Q: How can a small helical binder grip a surface where glutamates and arginines surround a few hydrophobic side chains? The target is a bacterial GNAT-family acetyltransferase.

Target sequence: MRQIEIVQAGIESLEMLMEWRMEVLRHVFVLPEDASIEELERANLRYYRQQIPQGGHVACFARVDGETVGCGGVCIYEEMPSPDNPNGRCAYLMNIYCREPYRHQGIGRVIVRWLVGQALDRGIKKIYLETTDSGRSLYKSVGFQEMKDMMHIVY

Starting binder, 63 residues: RELTPEEREEFERLKEQYRALSKRLIEMLRSGGSSDDDIMELLKEMKSVLKRLRAIAGFEPAV

The predicted pose of the binder on its target:
């Protein structure tokens, strides 16, 4: 049986973090091959440099047989404290991704559970994400439920 | 696939180059004085070395 290993990635892994982040962005947004994404790349570099050392982002990689096959991240930030979230801390999962040859083998679930665990270890219980229809069953299997009381403005 | 002695030697040389770049990156991040552009340039250099490493490791001769 193949073993899935989750490894936390700190700022010392910035090159790898940037490589995988850009891969995810190109895949998810179906970016044109010749599109310049240098400003988006610089913005993500700035995000990692600012957030990882201060505990505002926890990133990981999934490995199978020593090969990195997937990644994930959780953004950690604050909102105003309330009875529903007394410490005001929030966790928002992003960058959940597995390369095609390794999909549908439970790797995404292992990544997501690990990231939820990281949030819970920090006392954060307000944990959410945005998903497409294709990811919905995976997140439900981990315990995520639909939110109904959220609105956004589309410009 | 087994690497030739020449391929193995270049692979090890590139690994040492990558490690040196990685060490320099960590030092730049710790100093706090490096701009995002300086870091971006170093990352581009590291990506180039990594691309060469992957080409050696994944090369299959077609005969």
């Amino acid at each position: 049986m193949r073993q899935i290993e989750i490894v936390q990635a700190g700022i010392e892994s910035l090159e790898m973090l940037m490589e995988w982040r850009m891969e995810v962005l190109r895949h998810v947004f179906v970016l044109p091959e010749d599109a310049s994404i240098e400003e988006l790349e610089r913005a993500n570099l700035r995000y990692y440099r600012q957030q990882i050392p201060q505990g505002g982002h926890v990133a990981c990689f999934a490995r199978v047989d020593g090969e990195t096959v997937g990644c994930g991240g959780v953004c950690i930030y604050e909102e105003m404290p309330s009875p529903d979230n007394p410490n005001g801390r929030c966790a928002y999962l992003m960058n959940i991704y597995c390369r095609e040859p390794y999909r549908h083998q439970g790797i995404g679930r292992v990544i997501v559970r690990w990231l939820v665990g990281q949030a819970l270890d920090r006392g954060i219980k307000k944990i959410y994400l945005e998903t497409t229809d294709s990811g919905r069953s995976l997140y439900k299997s981990v315990g995520f439920q639909e939110m109904k009381d959220m609105m956004h403005i589309v410009y | 696939r087994e690497l030739t002695p020449e391929e193995r030697e270049e692979f090890e040389r590139l690994k040492e180059q990558y490690r040196a770049l990685s060490k320099r990156l960590i030092e730049m991040l710790r100093s706090g004085g490096s701009s995002d552009d300086d870091i971006m340039e170093l990352l581009k250099e590291m990506k180039s070395v990594l691309k060469r490493l992957r080409a050696i490791a994944g090369f299959e001769p077609a005969v």

A: It has to complement both charges while covering the nonpolar patches. Every structure and binding effect discussed here is predicted, not measured.

Q: Each step mutates the best binder so far, the parent sequence. Does isoleucine in place of Leu25, with alanine in place of Asp36, weaken or strengthen association?

A: It is predicted to weaken it greatly, leaving no reliable bound model. Leu25 only grazes the target, but Asp36, in the binder's second helix, forms salt bridges with target Arg46 and Arg49. Losing that charge is the likelier cause.

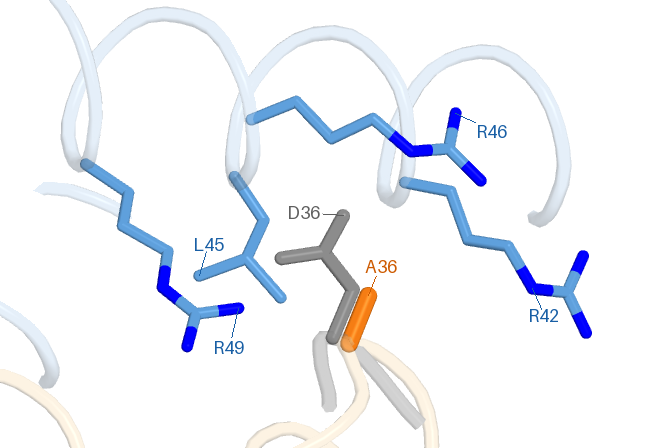
Alanine in place of Asp36 near target Arg42, Leu45, Arg46 and Arg49, with the old side chain gray, the new orange and the target blue. Throughout, dashed lines are the polar contacts of just the one model drawn; the text follows the consensus of the predictions, so the two can differ.

Q: How does methionine in place of Asp36, with phenylalanine in place of Lys44, stack up against the parent sequence?

A: Far behind in predicted binding, again without a dependable pose. Lys44 merely brushes target Glu38, while methionine cannot replace the salt bridges. Both steps implicate Asp36, though neither isolates it.

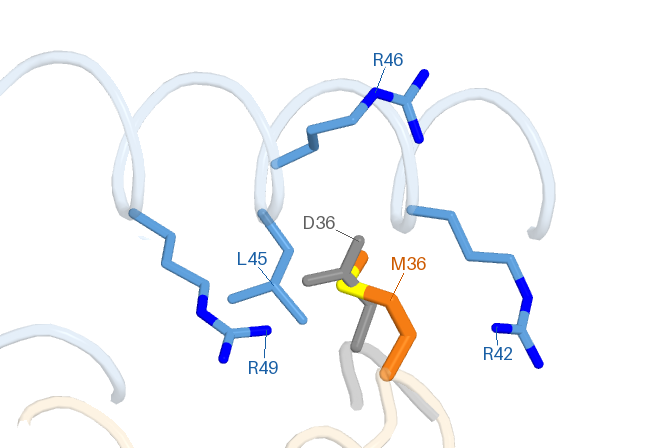
Methionine in place of Asp36, with target Arg42, Leu45, Arg46 and Arg49.

Q: Is glutamate in place of Leu25, with phenylalanine in place of Leu50, an improvement?

A: No, a predicted regression. Glu25 brings negative charge from the first helix near target Glu12 and Glu15, possibly causing repulsion. Phe50 loses leucine's light contact with target Glu15 and Glu19.

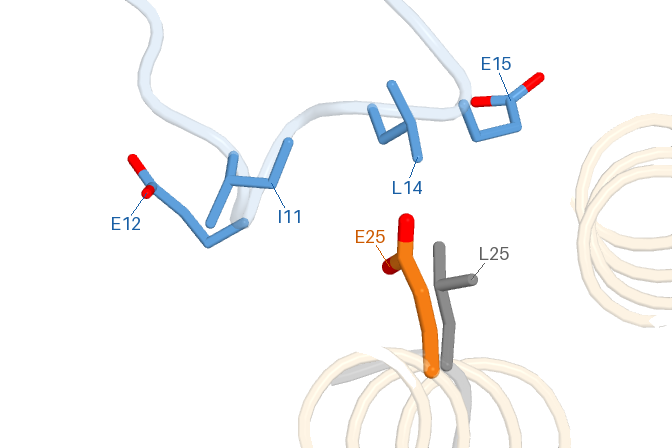
Glutamate in place of Leu25, with target Ile11, Glu12, Leu14 and Glu15.

Q: Is glycine in place of Leu25, with isoleucine in place of Lys44, worth synthesizing for tighter binding?

A: Probably not; computed binding looks unchanged. Both positions lose their faint contacts, which apparently contribute little.

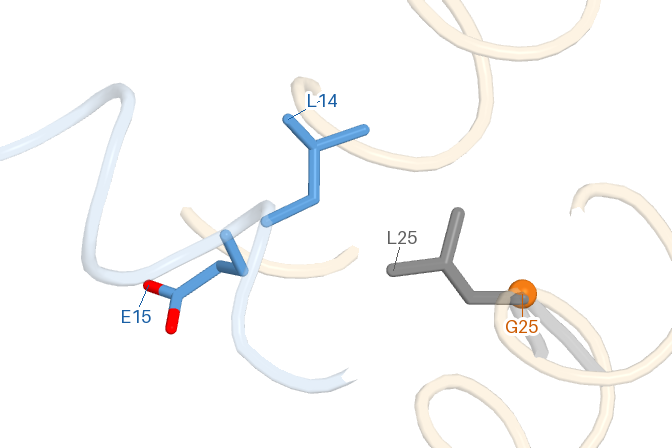
Glycine in place of Leu25, with target Leu14 and Glu15.

Q: Does aspartate in place of Ser34, with asparagine in place of Met46, weaken the interaction?

A: Yes, in the prediction. Loop residue 34 keeps its backbone hydrogen bond to target Arg49. Asn46 still rests against target Glu15 and adds a hydrogen bond, so these contacts don't explain the decline.

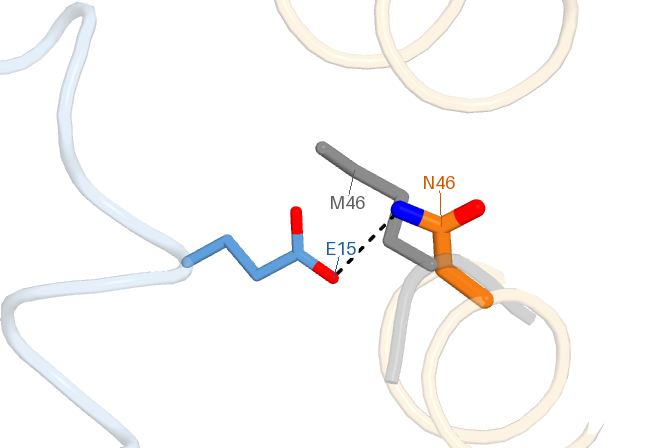
Asparagine in place of Met46, with target Glu15.

Q: What does alanine in place of Ser34 do to affinity?

A: It leaves predicted affinity about the same. The bond to target Arg49 comes from the backbone, so serine's hydroxyl seems dispensable.

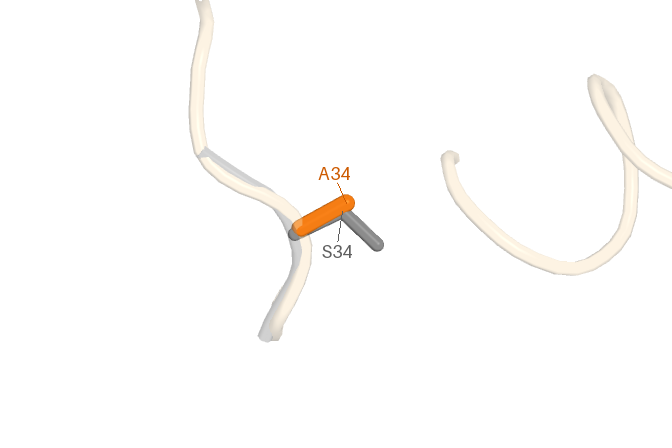
Alanine in place of Ser34, with no target residue close enough to draw.

Q: Does arginine in place of Tyr18, with tryptophan in place of Ser34, weaken or strengthen association?

A: Neither, as modelled. The first helix trades a hydrogen bond to target Glu15 for a salt bridge, and even bulky Trp34 keeps the backbone bond.

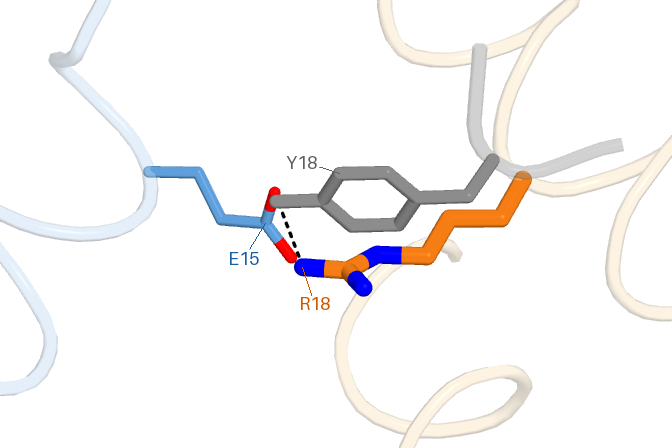
Arginine in place of Tyr18, with target Glu15.

Q: Where does arginine in place of Ser22, with serine in place of Leu50, stand against the parent sequence?

A: Ahead in predicted binding, so both mutations carry forward. Ser22 has no lasting contact, whereas the longer arginine reaches from the first helix to hydrogen-bond with target Glu12's backbone. Ser50 just skims target Glu15. Either mutation could be responsible.

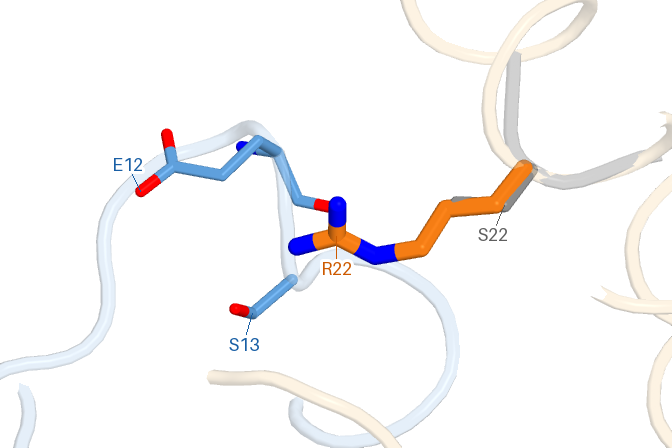
Arginine in place of Ser22, with target Glu12 and Ser13.

Q: Does arginine in place of Met40, with asparagine in place of Leu43, improve binding?

A: No, the prediction is a large regression, with no credible pose. In the second helix, Met40 lies against target Glu41, Arg42 and Leu45, and Leu43 against target Leu14 and Glu15. Polar replacements probably spoil this hydrophobic packing.

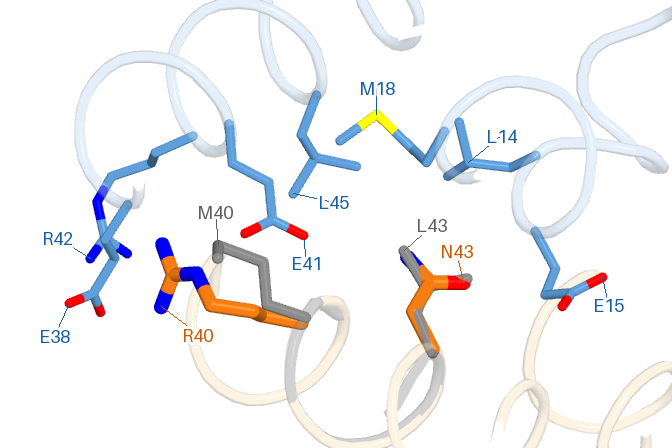
Arginine in place of Met40 and asparagine in place of Leu43, laid onto the earlier pose, with target Leu14, Glu15, Met18, Glu38, Glu41, Arg42 and Leu45.

Q: Is isoleucine in place of Phe59 worth making?

A: No, it is expected to bind worse. Neither residue steadily touches the target, but further along the binder's tail, Pro61 leaves target Met16 and Val63 leaves target Val7 and Ala9. The effect may be indirect.

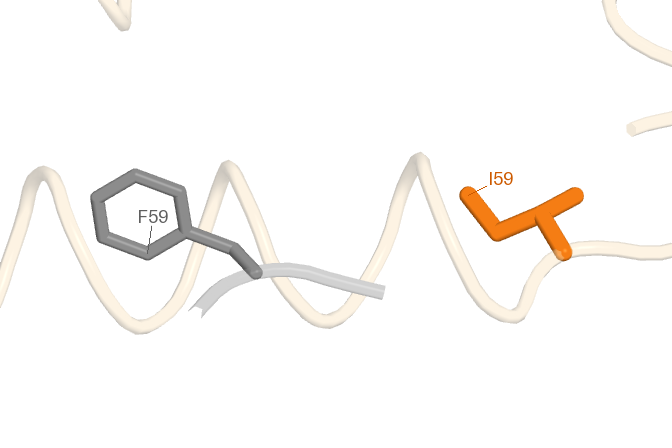
Isoleucine in place of Phe59, with the old binder laid onto the new pose and no target residue close enough to draw.

Q: Does asparagine in place of Met40, with glycine in place of Met46, weaken the interaction?

A: Yes, severely, by prediction; no trustworthy complex emerges. Methionine packing disappears at target Leu45 and Glu15, and glycine may also destabilize the helix.

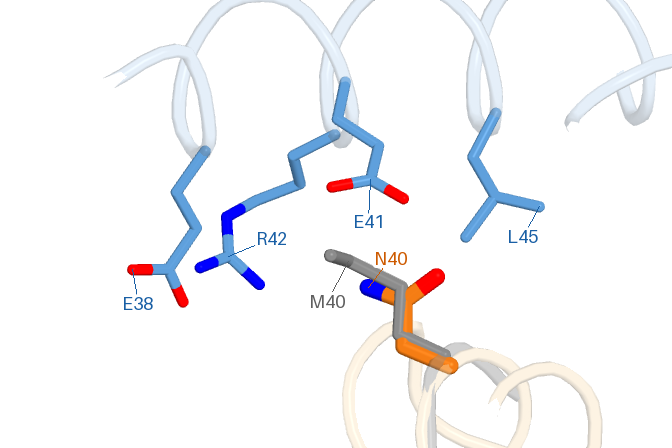
Asparagine in place of Met40, laid onto the earlier pose, with target Glu38, Glu41, Arg42 and Leu45.

Q: What does arginine in place of Ser50 do to affinity?

A: It raises predicted affinity and joins the parent sequence. Where serine hardly reaches target Glu15, arginine forms salt bridges with Glu15 and Glu19 and lies against target Met16. A long, positive side chain appears to suit this acidic patch, even though Arg22's hydrogen bond is lost.

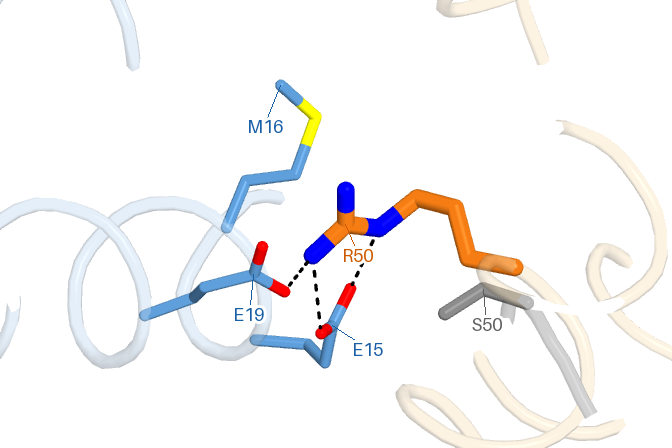
Arginine in place of Ser50, with target Glu15, Met16 and Glu19.

Q: Does valine in place of Leu29, with isoleucine in place of Phe59, weaken or strengthen association?

A: It strengthens modelled association, and both are kept. Residue 29, in the first helix, shifts from target Leu14 and Arg49 to Ile11, while binder Ile39 gains contact with Arg49. Ile59 loosens phenylalanine's current contact with target Glu67. Its earlier setback suggests valine helps, but the parent sequence has since changed.

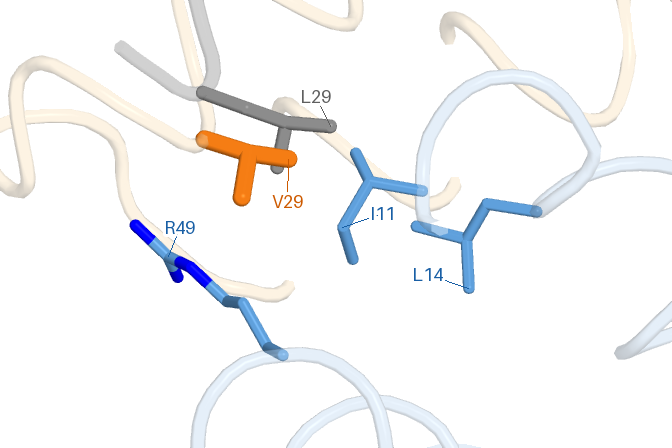
Valine in place of Leu29, with target Ile11, Leu14 and Arg49.

Q: How does serine in place of Leu25, with tryptophan in place of Gly33, compare with the parent sequence?

A: Roughly level in predicted binding. Residue 25 gives up packing against target Leu14, and loop residue 33 its glancing contact with target Arg49. Neither contact seems essential.

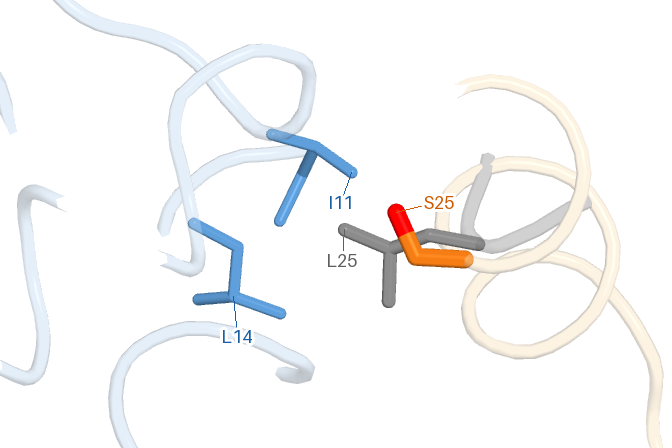
Serine in place of Leu25, with target Ile11 and Leu14.

Q: Is glutamate in place of Arg24, with asparagine in place of Glu60, an improvement?

A: No, computed binding falls. Residue 24 makes no steady contact either way. Glu60, in the tail, forms a salt bridge with target Arg63 and hydrogen bonds with target Glu67 and Thr68. Asparagine keeps none, which likely explains the drop.

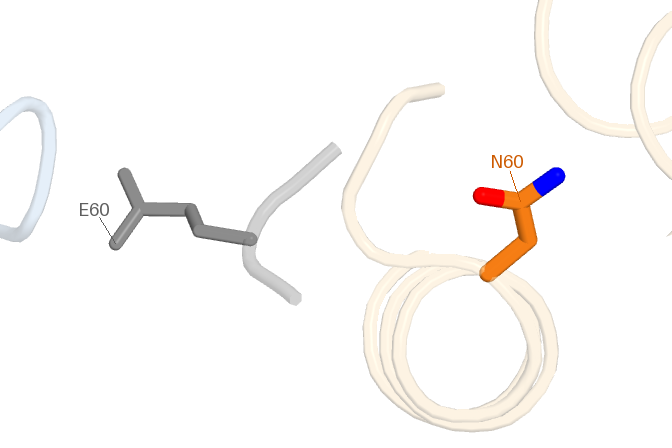
Asparagine in place of Glu60, with the old binder laid onto the new pose and no target residue close enough to draw.

Q: Is alanine in place of Ser34, with threonine in place of Pro61, worth synthesizing?

A: No, predicted binding is worse. Ala34 keeps its backbone bond and is neutral alone in an earlier step. Residue 61 has no steady contact before or after, yet neighboring Glu60 loses its bridge to target Arg63. Proline's rigidity may position the tail.

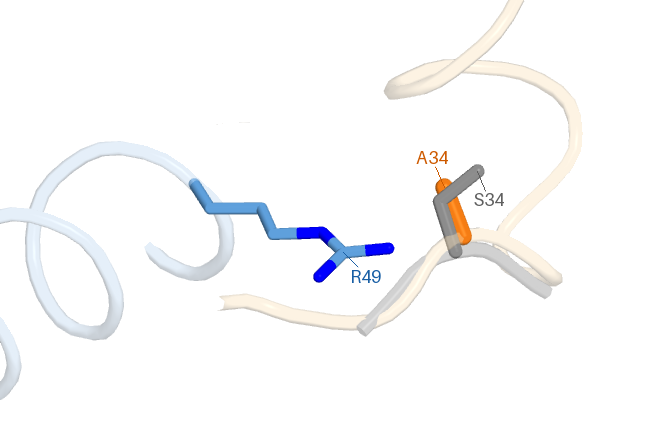
Alanine in place of Ser34, with target Arg49.

Q: Does alanine in place of Glu16, with glutamine in place of Arg22, weaken the interaction?

A: Yes, as modelled. Residue 16 stays clear of the target. Gln22 preserves packing against target Glu12 and adds a hydrogen bond to its backbone, but lacks arginine's complementary charge, which may matter. Binder Glu60 also loses hydrogen bonds.

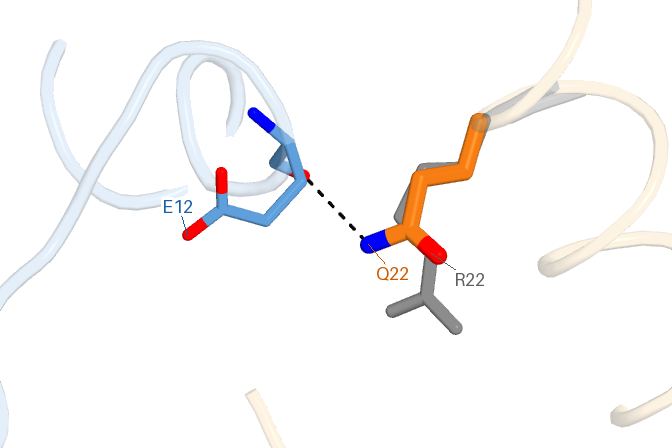
Glutamine in place of Arg22, with target Glu12.

Q: Which design comes out best?

A: The one carrying Arg22, Val29, Arg50 and Ile59. It is predicted to bind far better than the start, with a confidently modelled interface.

Final binder: RELTPEEREEFERLKEQYRALRKRLIEMVRSGGSSDDDIMELLKEMKSVRKRLRAIAGIEPAV

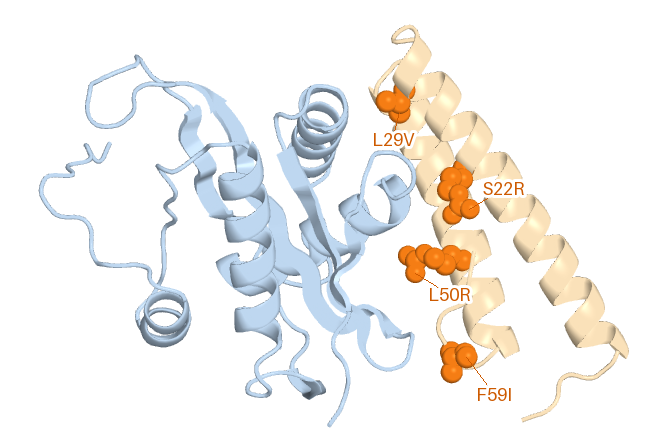
The final complex, with the target pale blue, the binder pale orange and side chains that differ from the start as orange spheres.

Q: What does this target want from a binder?

A: The predictions favor matched charges around a hydrophobic center. On the binder, that means acidic Asp36 facing target Arg46 and Arg49, and nonpolar Met40 and Leu43 covering target Leu45 and Leu14, with Met46 alongside. Arg50, bridging target Glu15 and Glu19, has the clearest support because it is tested alone. Paired mutations also point to Arg22 near target Glu12, compact Val29 against target Ile11, and Glu60, backed by Pro61, reaching target Arg63.

Binder position 34 works through its backbone and tolerates small or bulky residues, while position 25 accepts small neutral ones. The predictions argue against removing the charge at 36 or 60, making 40 and 43 polar, or adding an acid beside the target's glutamates.